The starting design is a 63-residue helical minibinder, modelled against a carboxymuconolactone decarboxylase-like domain-containing protein from Alphaproteobacteria. Every structure and outcome here comes from computed models of the complex, and none from measurement.

Target sequence: MAESPRDKGLALFAEIYGEDMARTTREHMESNTAFGAKQTEWTIDFAFGEVWSRDGLERKMRSCAVLGMLIASRAYDEIVYHTRMGLKNGLTRQELEEIFYSAIPYAGFPAAQSAKKAMLEAFAQIDAETARSQPPPR

Starting binder: QSAWVRKNPKAVDLLISLLRVAHKKNGPKSARIEELAKKVEEGGDAVAEKAYGQLLDIVLNIL

A model of the two together, with the target as the first chain:
């Protein structure tokens, strides 16, 4: 059976954020009546389900393009989240550093410096998560 | 701590951690994120589930 955009979007979301967060996201979307509920749906159905799920560009390469656009737009919070997504899509921290360098001549030093800060915050988040999952020696 | 949190411990931890790290400490969303996180962690099941959904909306609106 062909998967719906919703099913494709949630499957990709689960790859990045885990099965439990994807399941609770589906449940939330089914009952969500808040202001802006369609925006939440379109993040899953359209951004993830229709764009990120396309096989015409490898996800690693799509992350590079998205990060470049977000850096130029000075979208700090989005750079933090998309740094994490980029790592899940196969970018290394060294390759993220190269994206930061590329932003210097084409987005400017201030925008690139903000991107470096956002990337470092994402790395710190991942490192803290790793530390919490490793019990201390007895 | 609610039964909701106990059934969804990894999702709750990840979502709250994502939001706390990403947002500027003095940003307009910081106080709301902490209010909602407290409701997820300390509220009864219905309150915790609702607050979790509101945190999901915050993350999903910036992805």
């Amino acid at each position: 059976m062909a998967e719906s955009p919703r099913d494709k979007g949630l499957a990709l979301f689960a790859e990045i954020y885990g099965e439990d967060m994807a399941r609770t996201t589906r449940e939330h979307m089914e009952s969500n009546t808040a202001f802006g509920a369609k925006q939440t749906e379109w993040t899953i159905d359209f951004a993830f389900g229709e764009v990120w799920s396309r096989d015409g560009l490898e996800r690693k390469m799509r992350s590079c393009a998205v990060l470049g656009m977000l850096i130029a737009s000075r979208a700090y919070d989005e750079i933090v989240y998309h740094t994490r997504m980029g790592l899940k899509n196969g970018l290394t921290r060294q390759e993220l550093e190269e994206i930061f360098y590329s932003a210097i001549p084409y987005a400017g030093f201030p925008a690139a410096q903000s991107a470096k800060k956002a990337m470092l915050e994402a790395f710190a988040q991942i490192d803290a998560e790793t530390a919490r999952s490793q019990p201390p020696p007895r | 701590q609610s039964a909701w949190v106990r059934k969804n411990p990894k999702a709750v931890d990840l979502l709250i951690s994502l939001l706390r790290v990403a947002h500027k400490k003095n940003g307009p969303k910081s106080a709301r994120i902490e209010e909602l996180a407290k409701k997820v962690e300390e509220g009864g099941d219905a309150v915790a589930e609702k607050a979790y959904g509101q945190l999901l909306d915050i993350v999903l609106n910036i992805l």

The binder meets the target mainly through its second and fourth helices. Along the second, Leu14, Leu15 and Leu18 cover a patch formed by the target's Tyr17, Met21 and Tyr81. From the fourth, Tyr52 and Asp57 make hydrogen bonds, while Leu60 and the terminal Leu63 rest against the target's Phe13. Each variant is built on the best design so far, called the reference, and compared with it. Substitutions always refer to the binder.

The first variant is Ser17Ala. The serine hydrogen-bonds to the target's Arg132 and has a backbone hydrogen bond with its Gln125. The variant scores about level with the reference, so serine stays. Alanine finds no lasting partner, and the salt bridge from binder Asp13 to target Arg132 also disappears, suggesting that these polar links contribute little.

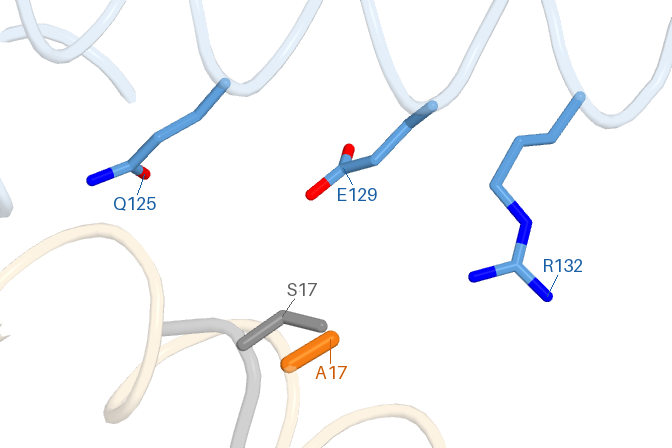
Ser17Ala near the target's Gln125, Glu129 and Arg132, with the old side chain in gray, the new one in orange and target residues in blue. Here and below, any dashes link polar atoms that lie close in one sampled model; the description keeps to bonds found in a majority of the models.

Tyr52Phe and Asp57Ser come together. Tyr52 hydrogen-bonds to the target's Thr24, and Asp57 to its His28, Asn32 and Thr40. This pair scores far below the reference, and the binder can no longer be placed reliably. Removing the tyrosine hydroxyl and the aspartate carboxylate probably strips away bonds that position the fourth helix, though either loss could dominate.

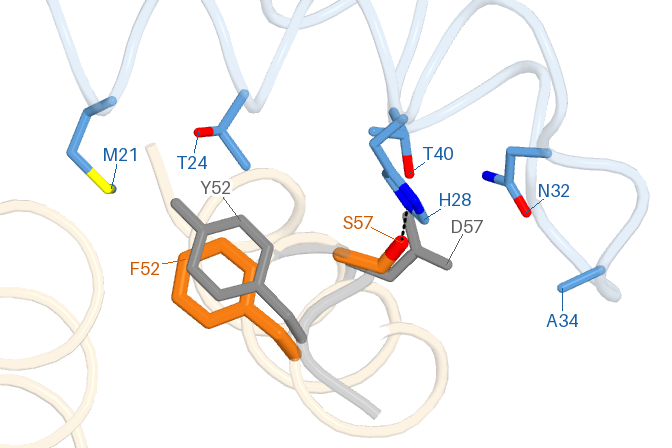
Tyr52Phe and Asp57Ser, with target residues including Thr24, His28, Asn32 and Thr40.

Leu60Asn changes a fourth-helix residue nestled among the target's Phe13, Thr40, Thr43 and Ile44. It scores far below the reference, with no dependable binding position in the model. Asparagine is close to leucine in size, so the likely problem is chemistry: its amide would give up water to enter a largely nonpolar pocket.

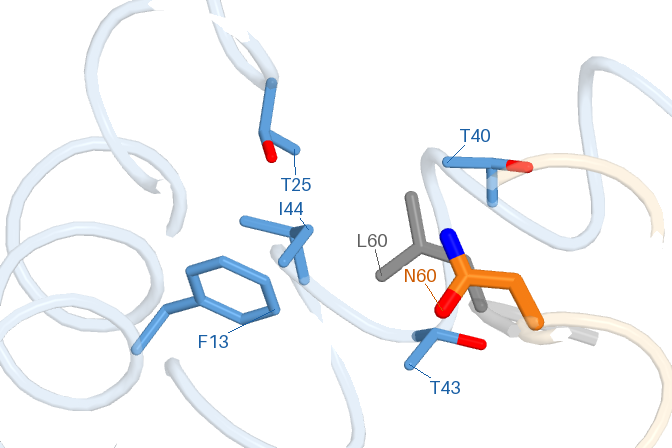
Leu60Asn among the target's Phe13, Thr25, Thr40, Thr43 and Ile44.

At the end of the same helix, Ile62Ser replaces a side chain lying against the target's Glu78 and Tyr81. The variant scores above the reference and takes its place. Serine still touches the target's Tyr81, while binder His23 and Val59 gain contact with that ring, His23 also through a hydrogen bond. A smaller residue may let its neighbours settle around the tyrosine.

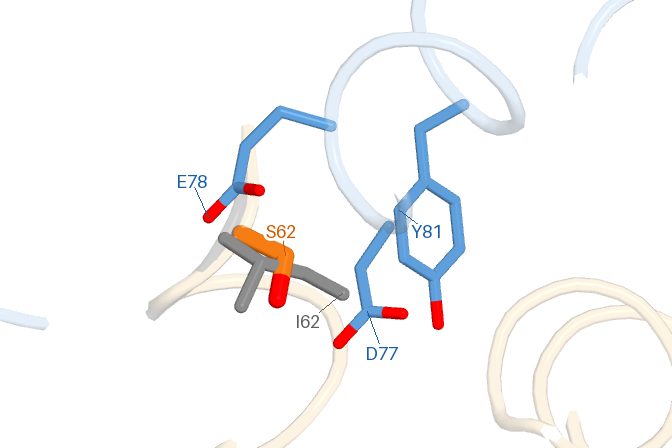
Ile62Ser beside the target's Asp77, Glu78 and Tyr81.

The next variant combines Ala22Met, Lys24Glu and Leu56Thr. Ala22 meets the target's Val80 and Tyr81, the loop residue Lys24 lies by its Tyr76 and Lys117, and Leu56 touches its Met21, Thr25 and His28. Together they score far below the reference. Met22 extends to target Gln125, but Glu24 loses contact, Thr56 misses target Met21, and binder His23 stops resting on target Tyr81. Crowding at position 22 or lost nonpolar contact at 56 could be responsible.

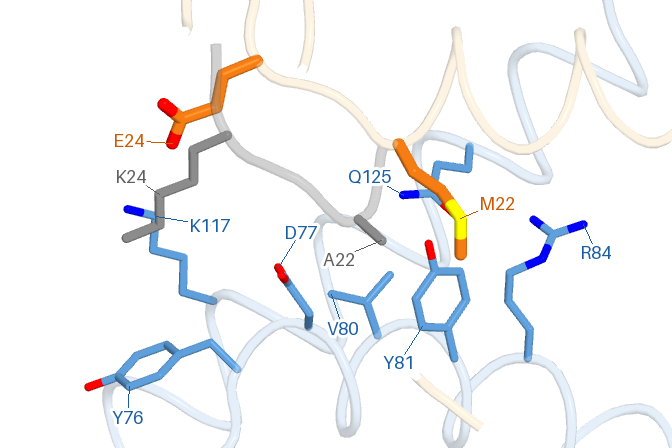
Ala22Met and Lys24Glu, with target residues including Tyr76, Val80, Tyr81 and Lys117.

Leu15Ser alters a second-helix leucine that leans on the target's Met21. The result scores far below the reference. Serine only grazes the methionine, and binder His23 loses its snug fit against target Tyr81. Position 15 seems to need a hydrophobic side chain, perhaps as much to support the binder's own fold as to touch the target.

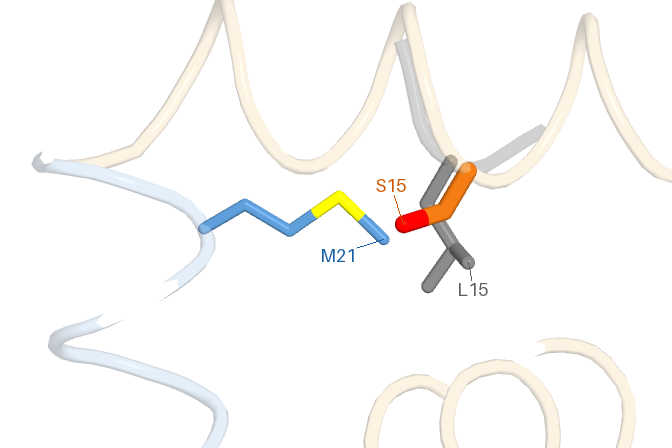
Leu15Ser next to the target's Met21.

Ala11Val and Gly53His enlarge two small residues. Ala11 sits against the target's Asp20 and Met21, and Gly53 makes a backbone hydrogen bond to its His28. The variant scores below the reference. Valine keeps alanine's partners, His53 touches target His28 without that bond, and binder Asn8 and Leu14 slip off target Thr24 and Tyr17, respectively. Extra bulk at either site may shift the helices.

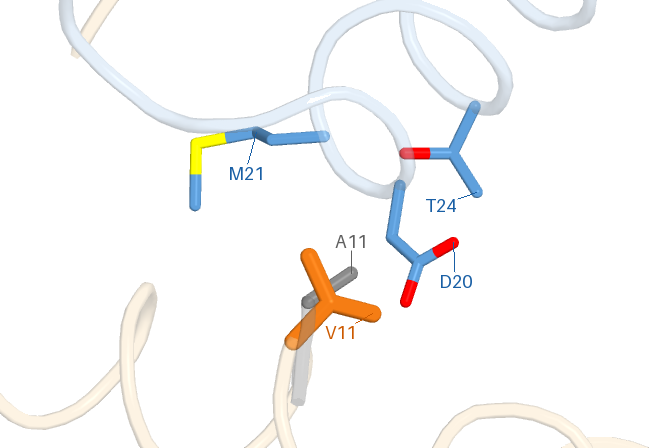
Ala11Val by the target's Asp20, Met21 and Thr24.

In Leu15Phe, His23Lys and Val59Trp, the leucine starts on the target's Met21, the histidine bonds to its Asp77 and Tyr81, and the valine touches that same tyrosine. The combination scores on a par with the reference and is not kept. Phe15 and Lys23 have no steady partners, whereas Trp59 spreads across the target's Phe13, Tyr17, Met21 and Tyr81. A gain at 59 may be offsetting losses elsewhere.

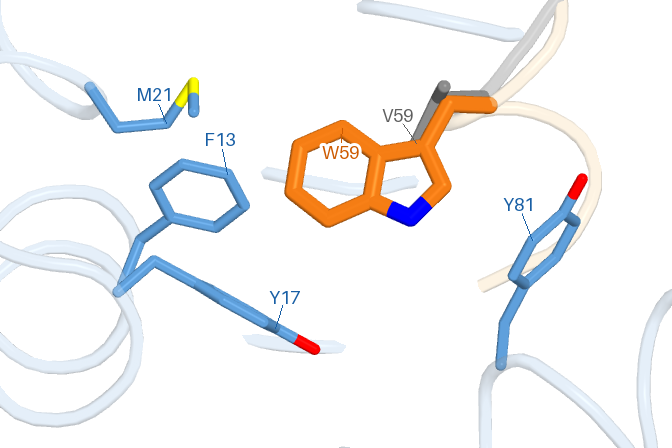
Val59Trp with the target's Phe13, Tyr17, Met21 and Tyr81.

Leu14Phe and Leu15Val change neighbours that both touch the target's Met21, with Leu14 also on its Tyr17. They score much like the reference, which stays. Phenylalanine adds contact with the target's Arg84 and Glu129 to no evident advantage. Valine still reaches the methionine, consistent with position 15 accepting a smaller side chain if it remains nonpolar.

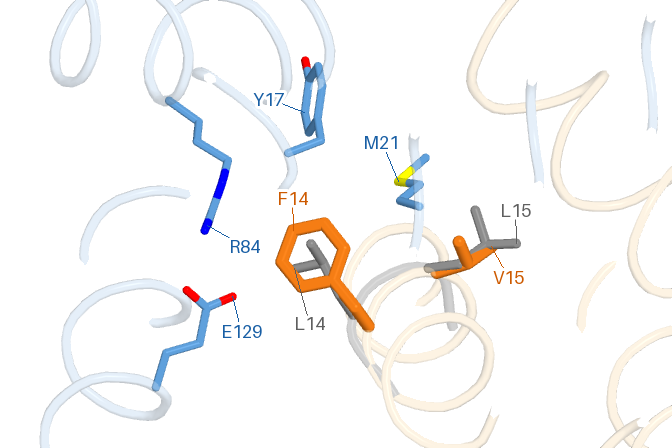
Leu14Phe and Leu15Val near the target's Tyr17, Met21, Arg84 and Glu129.

Val21Thr, Leu56Gln and Ile58Glu all add polarity. Val21 lies against the target's Glu121 and Gln125, Leu56 against its Met21, Thr25 and His28, and Ile58 has no regular partner. This set scores below the reference. Thr21 keeps valine's contacts and Glu58 stays clear. Gln56 hydrogen-bonds to the target's Thr24 and Thr25 but leaves its Met21, and binder His23 lets go of target Tyr81. The new bonds apparently fail to repay what is lost.

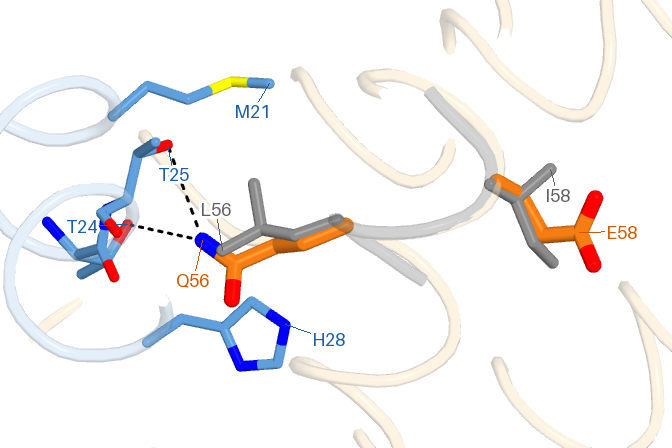
Leu56Gln and Ile58Glu with the target's Met21, Thr24, Thr25 and His28.

Leu14Gln is paired with Ala51Ser. Leu14 contacts the target's Tyr17 and Met21, while Ala51, in the fourth helix, is off the interface. The pair scores above the reference, and both substitutions carry forward. Gln14 retains only the methionine contact and Ser51 makes none. Elsewhere, binder Lys10 meets target Asp20, and binder Asn61 hydrogen-bonds to target Gln39. A subtle reseating is possible, but the contacts offer no clear explanation.

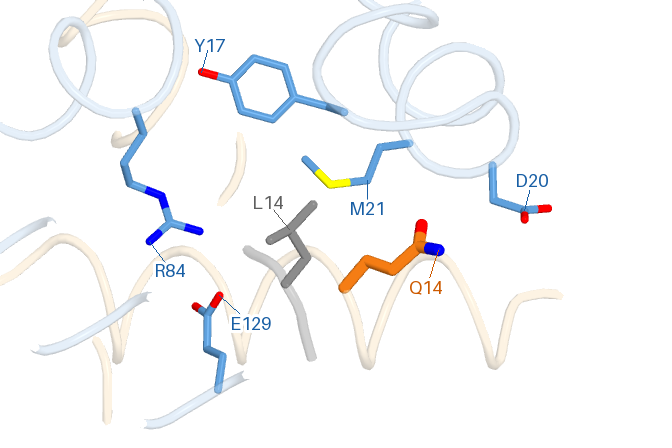
Leu14Gln among the target's Tyr17, Asp20, Met21, Arg84 and Glu129.

Ala3Glu, Pro28Glu and Asp45Ser fall in the first, third and fourth helices, at sites with no sustained target contact. The variant scores about the same as the reference and is set aside. The new residues also stay off the target, which probably explains the indifference.

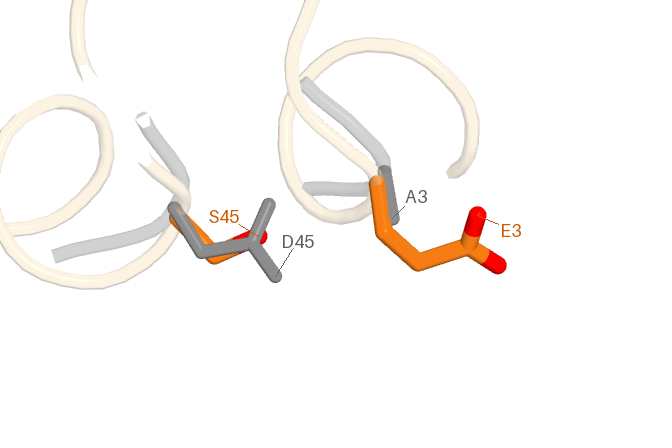
Ala3Glu and Asp45Ser, with no target residue near enough to show.

Lys50Glu reverses a fourth-helix charge that has no stable partner on the target. It scores even with the reference, so lysine remains. Glutamate finds no partner either, and the charge here seems to matter little for predicted binding.

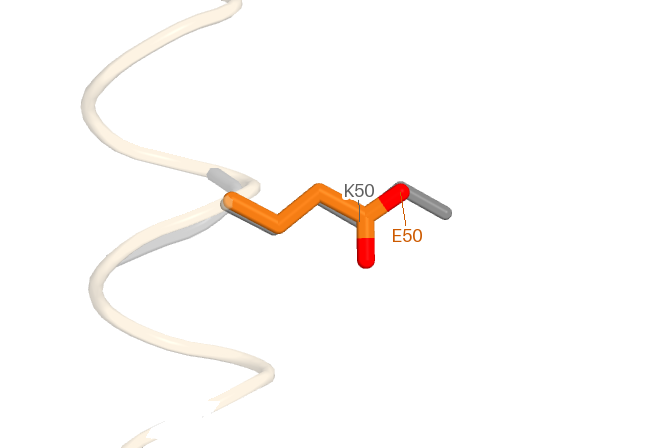
Lys50Glu, with no target residue within drawing range.

Asn8Trp, Lys10Arg and Leu63Phe involve both ends of the binder. Asn8 hydrogen-bonds to the target's Arg23, Lys10 touches its Asp20, and Leu63 sits among its Phe13, Tyr17, Thr43, Phe48 and Tyr81. The trio scores below the reference. Trp8 lies across the target's Asp20, Arg23 and Thr24 without the hydrogen bond, and Arg10 hardly reaches the aspartate. Phe63 trades the target's Phe13 and Thr43 for packing against its His82 and Met85. The rigid ring may fit less well than leucine, though its effect is not isolated.

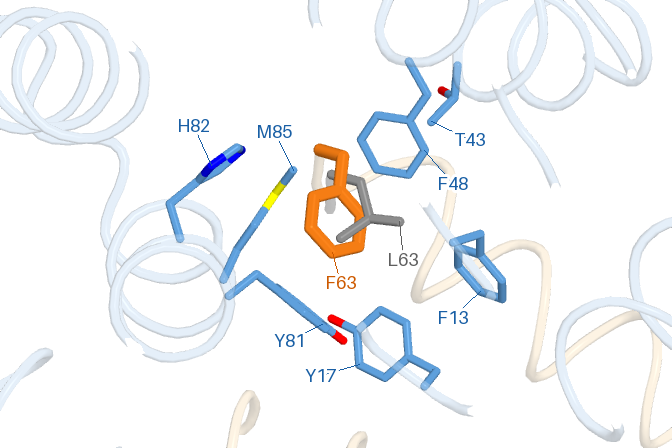
Leu63Phe amid target residues including Phe13, Tyr17, Phe48, Tyr81 and Met85.

Another variant joins Asn8Tyr, Lys24Glu and Tyr52Ile. Asn8 bonds to the target's Arg23, Lys24 sits near its similarly charged Lys117, and Tyr52 both rests on and bonds to its Thr24. This one scores far below the reference. Tyr8 gains a hydrogen bond to target Glu27 and Glu24 a salt bridge to target Lys117, yet Ile52 scarcely brushes the threonine. Losing Tyr52 is a plausible cause, since the earlier variant lacking it also fell sharply, but neither changed it alone.

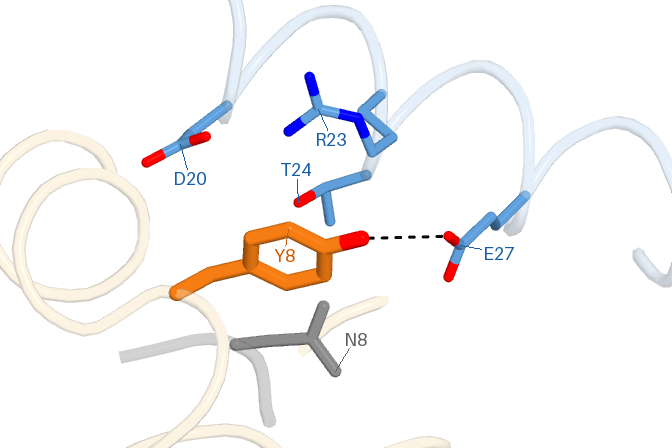
Asn8Tyr beside the target's Asp20, Arg23, Thr24 and Glu27.

Next come Leu18Trp, Val21Gln and Leu56Thr. Leu18 touches the target's Tyr17 and Tyr81, Val21 its Gln125, and Leu56 its Thr25 and His28. The variant scores below the reference. Those partners remain and Trp18 adds target Arg84, but position 21 loses a backbone hydrogen bond, and binder Ala22 and His23 no longer press against target Tyr81. Tryptophan may crowd them, or threonine may suit the fourth helix poorly.

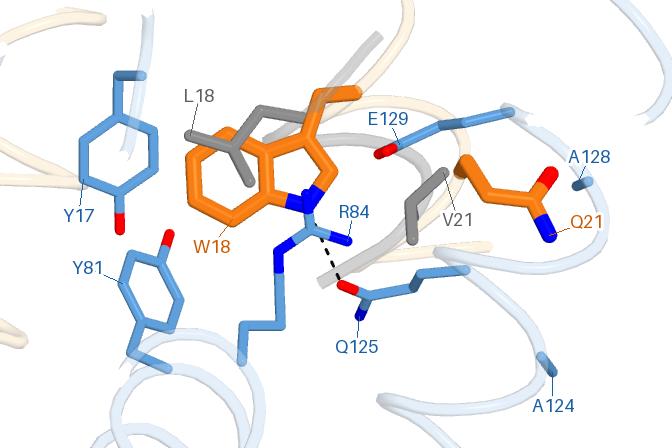
Leu18Trp and Val21Gln, with target residues including Tyr17, Tyr81, Arg84 and Gln125.

Pro28Glu, Ala37Val and Val59Met alter two third-helix residues away from the interface and a valine touching the target's Tyr81. Scoring above the reference, this variant becomes the new one. Glu28 and Val37 stay off the target, while Met59 reaches its Phe13, Tyr17, Met21 and Tyr81. A long, flexible side chain filling that hydrophobic patch is the likeliest explanation, although the other substitutions may contribute.

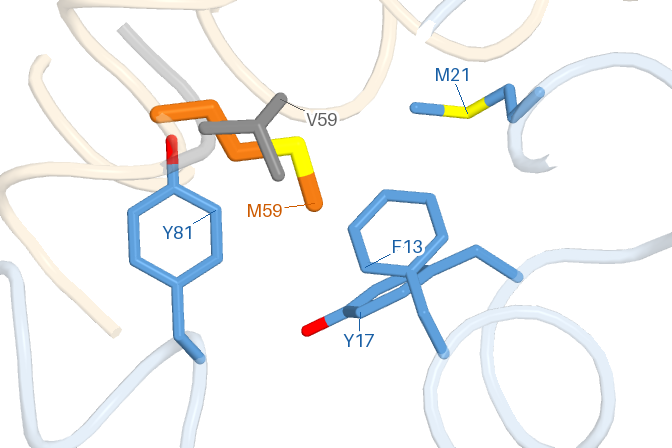
Val59Met with the target's Phe13, Tyr17, Met21 and Tyr81.

Val21Thr arrives with Lys25Glu and Glu49Lys. Val21 contacts the target's Glu121 and Gln125, the loop residue Lys25 lies on its Tyr76 near its Lys117, and Glu49 has no steady partner. The set scores roughly level with the reference and is dropped. Thr21 adds a hydrogen bond to target Gln125, Glu25 forms a salt bridge with target Lys117, and Lys49 stays free. Competition from water may limit what these bonds are worth.

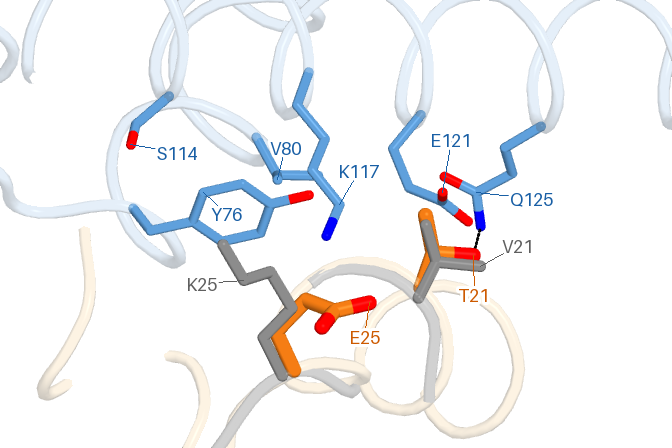
Val21Thr and Lys25Glu, with target residues including Tyr76, Lys117, Glu121 and Gln125.

On its own, Lys25Glu reverses the positive charge beside the target's Tyr76 and Lys117. It scores about equal to the reference, which is retained. The tyrosine contact persists and the salt bridge forms again, so this charge pairing appears to add little.

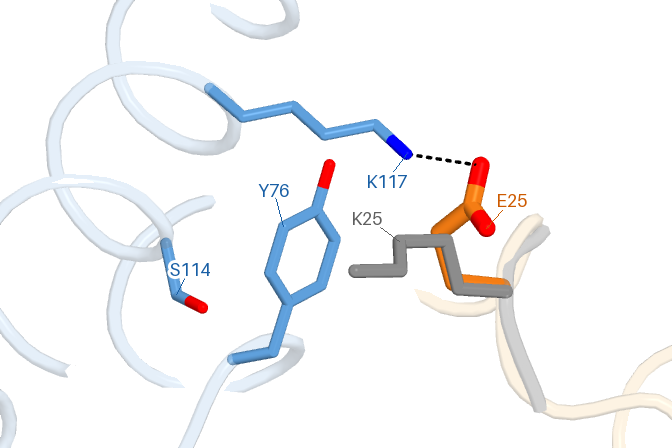
Lys25Glu near the target's Tyr76, Ser114 and Lys117.

The best design overall carries Leu14Gln, Pro28Glu, Ala37Val, Ala51Ser, Val59Met and Ile62Ser. It scores far above the starting design, and its interface is predicted with confidence.

Final binder: QSAWVRKNPKAVDQLISLLRVAHKKNGEKSARIEELVKKVEEGGDAVAEKSYGQLLDIMLNSL

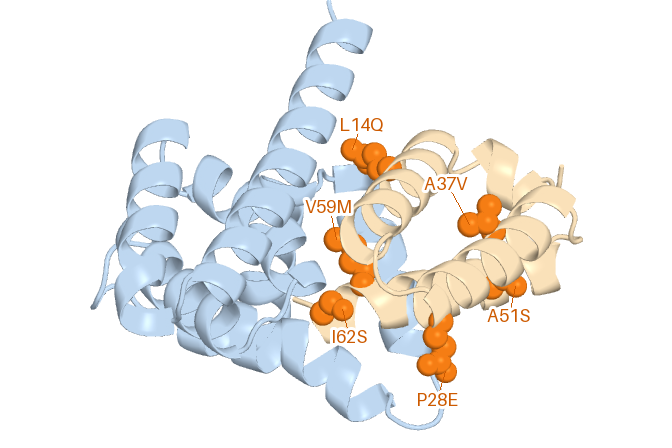
The whole final complex, with the target in pale blue, the binder in pale orange and side chains that differ from the start as orange spheres.

Against this target, the predictions favor a binder that covers the patch around the target's Phe13, Tyr17, Met21 and Tyr81 with nonpolar side chains. The clearest evidence is for leucine at binder position 60 and a hydrophobic residue at 15, where single polar substitutions are very costly. Combined substitutions also point, less directly, to methionine at 59 and leucine at 18, 56 and 63. Serine is preferred to isoleucine at 62, apparently leaving room around the target's Tyr81.

Around that core, the models favor keeping the hydrogen-bonding groups of binder Tyr52 and Asp57 and small residues at 11, 22 and 53, though these positions were only changed in combination. Extra polar bonds from positions 21 and 25 bring no clear predicted gain. The things to avoid are polar side chains at 15 and 60, added bulk where the helices already sit close, and giving up established contacts in exchange for a new hydrogen bond or salt bridge.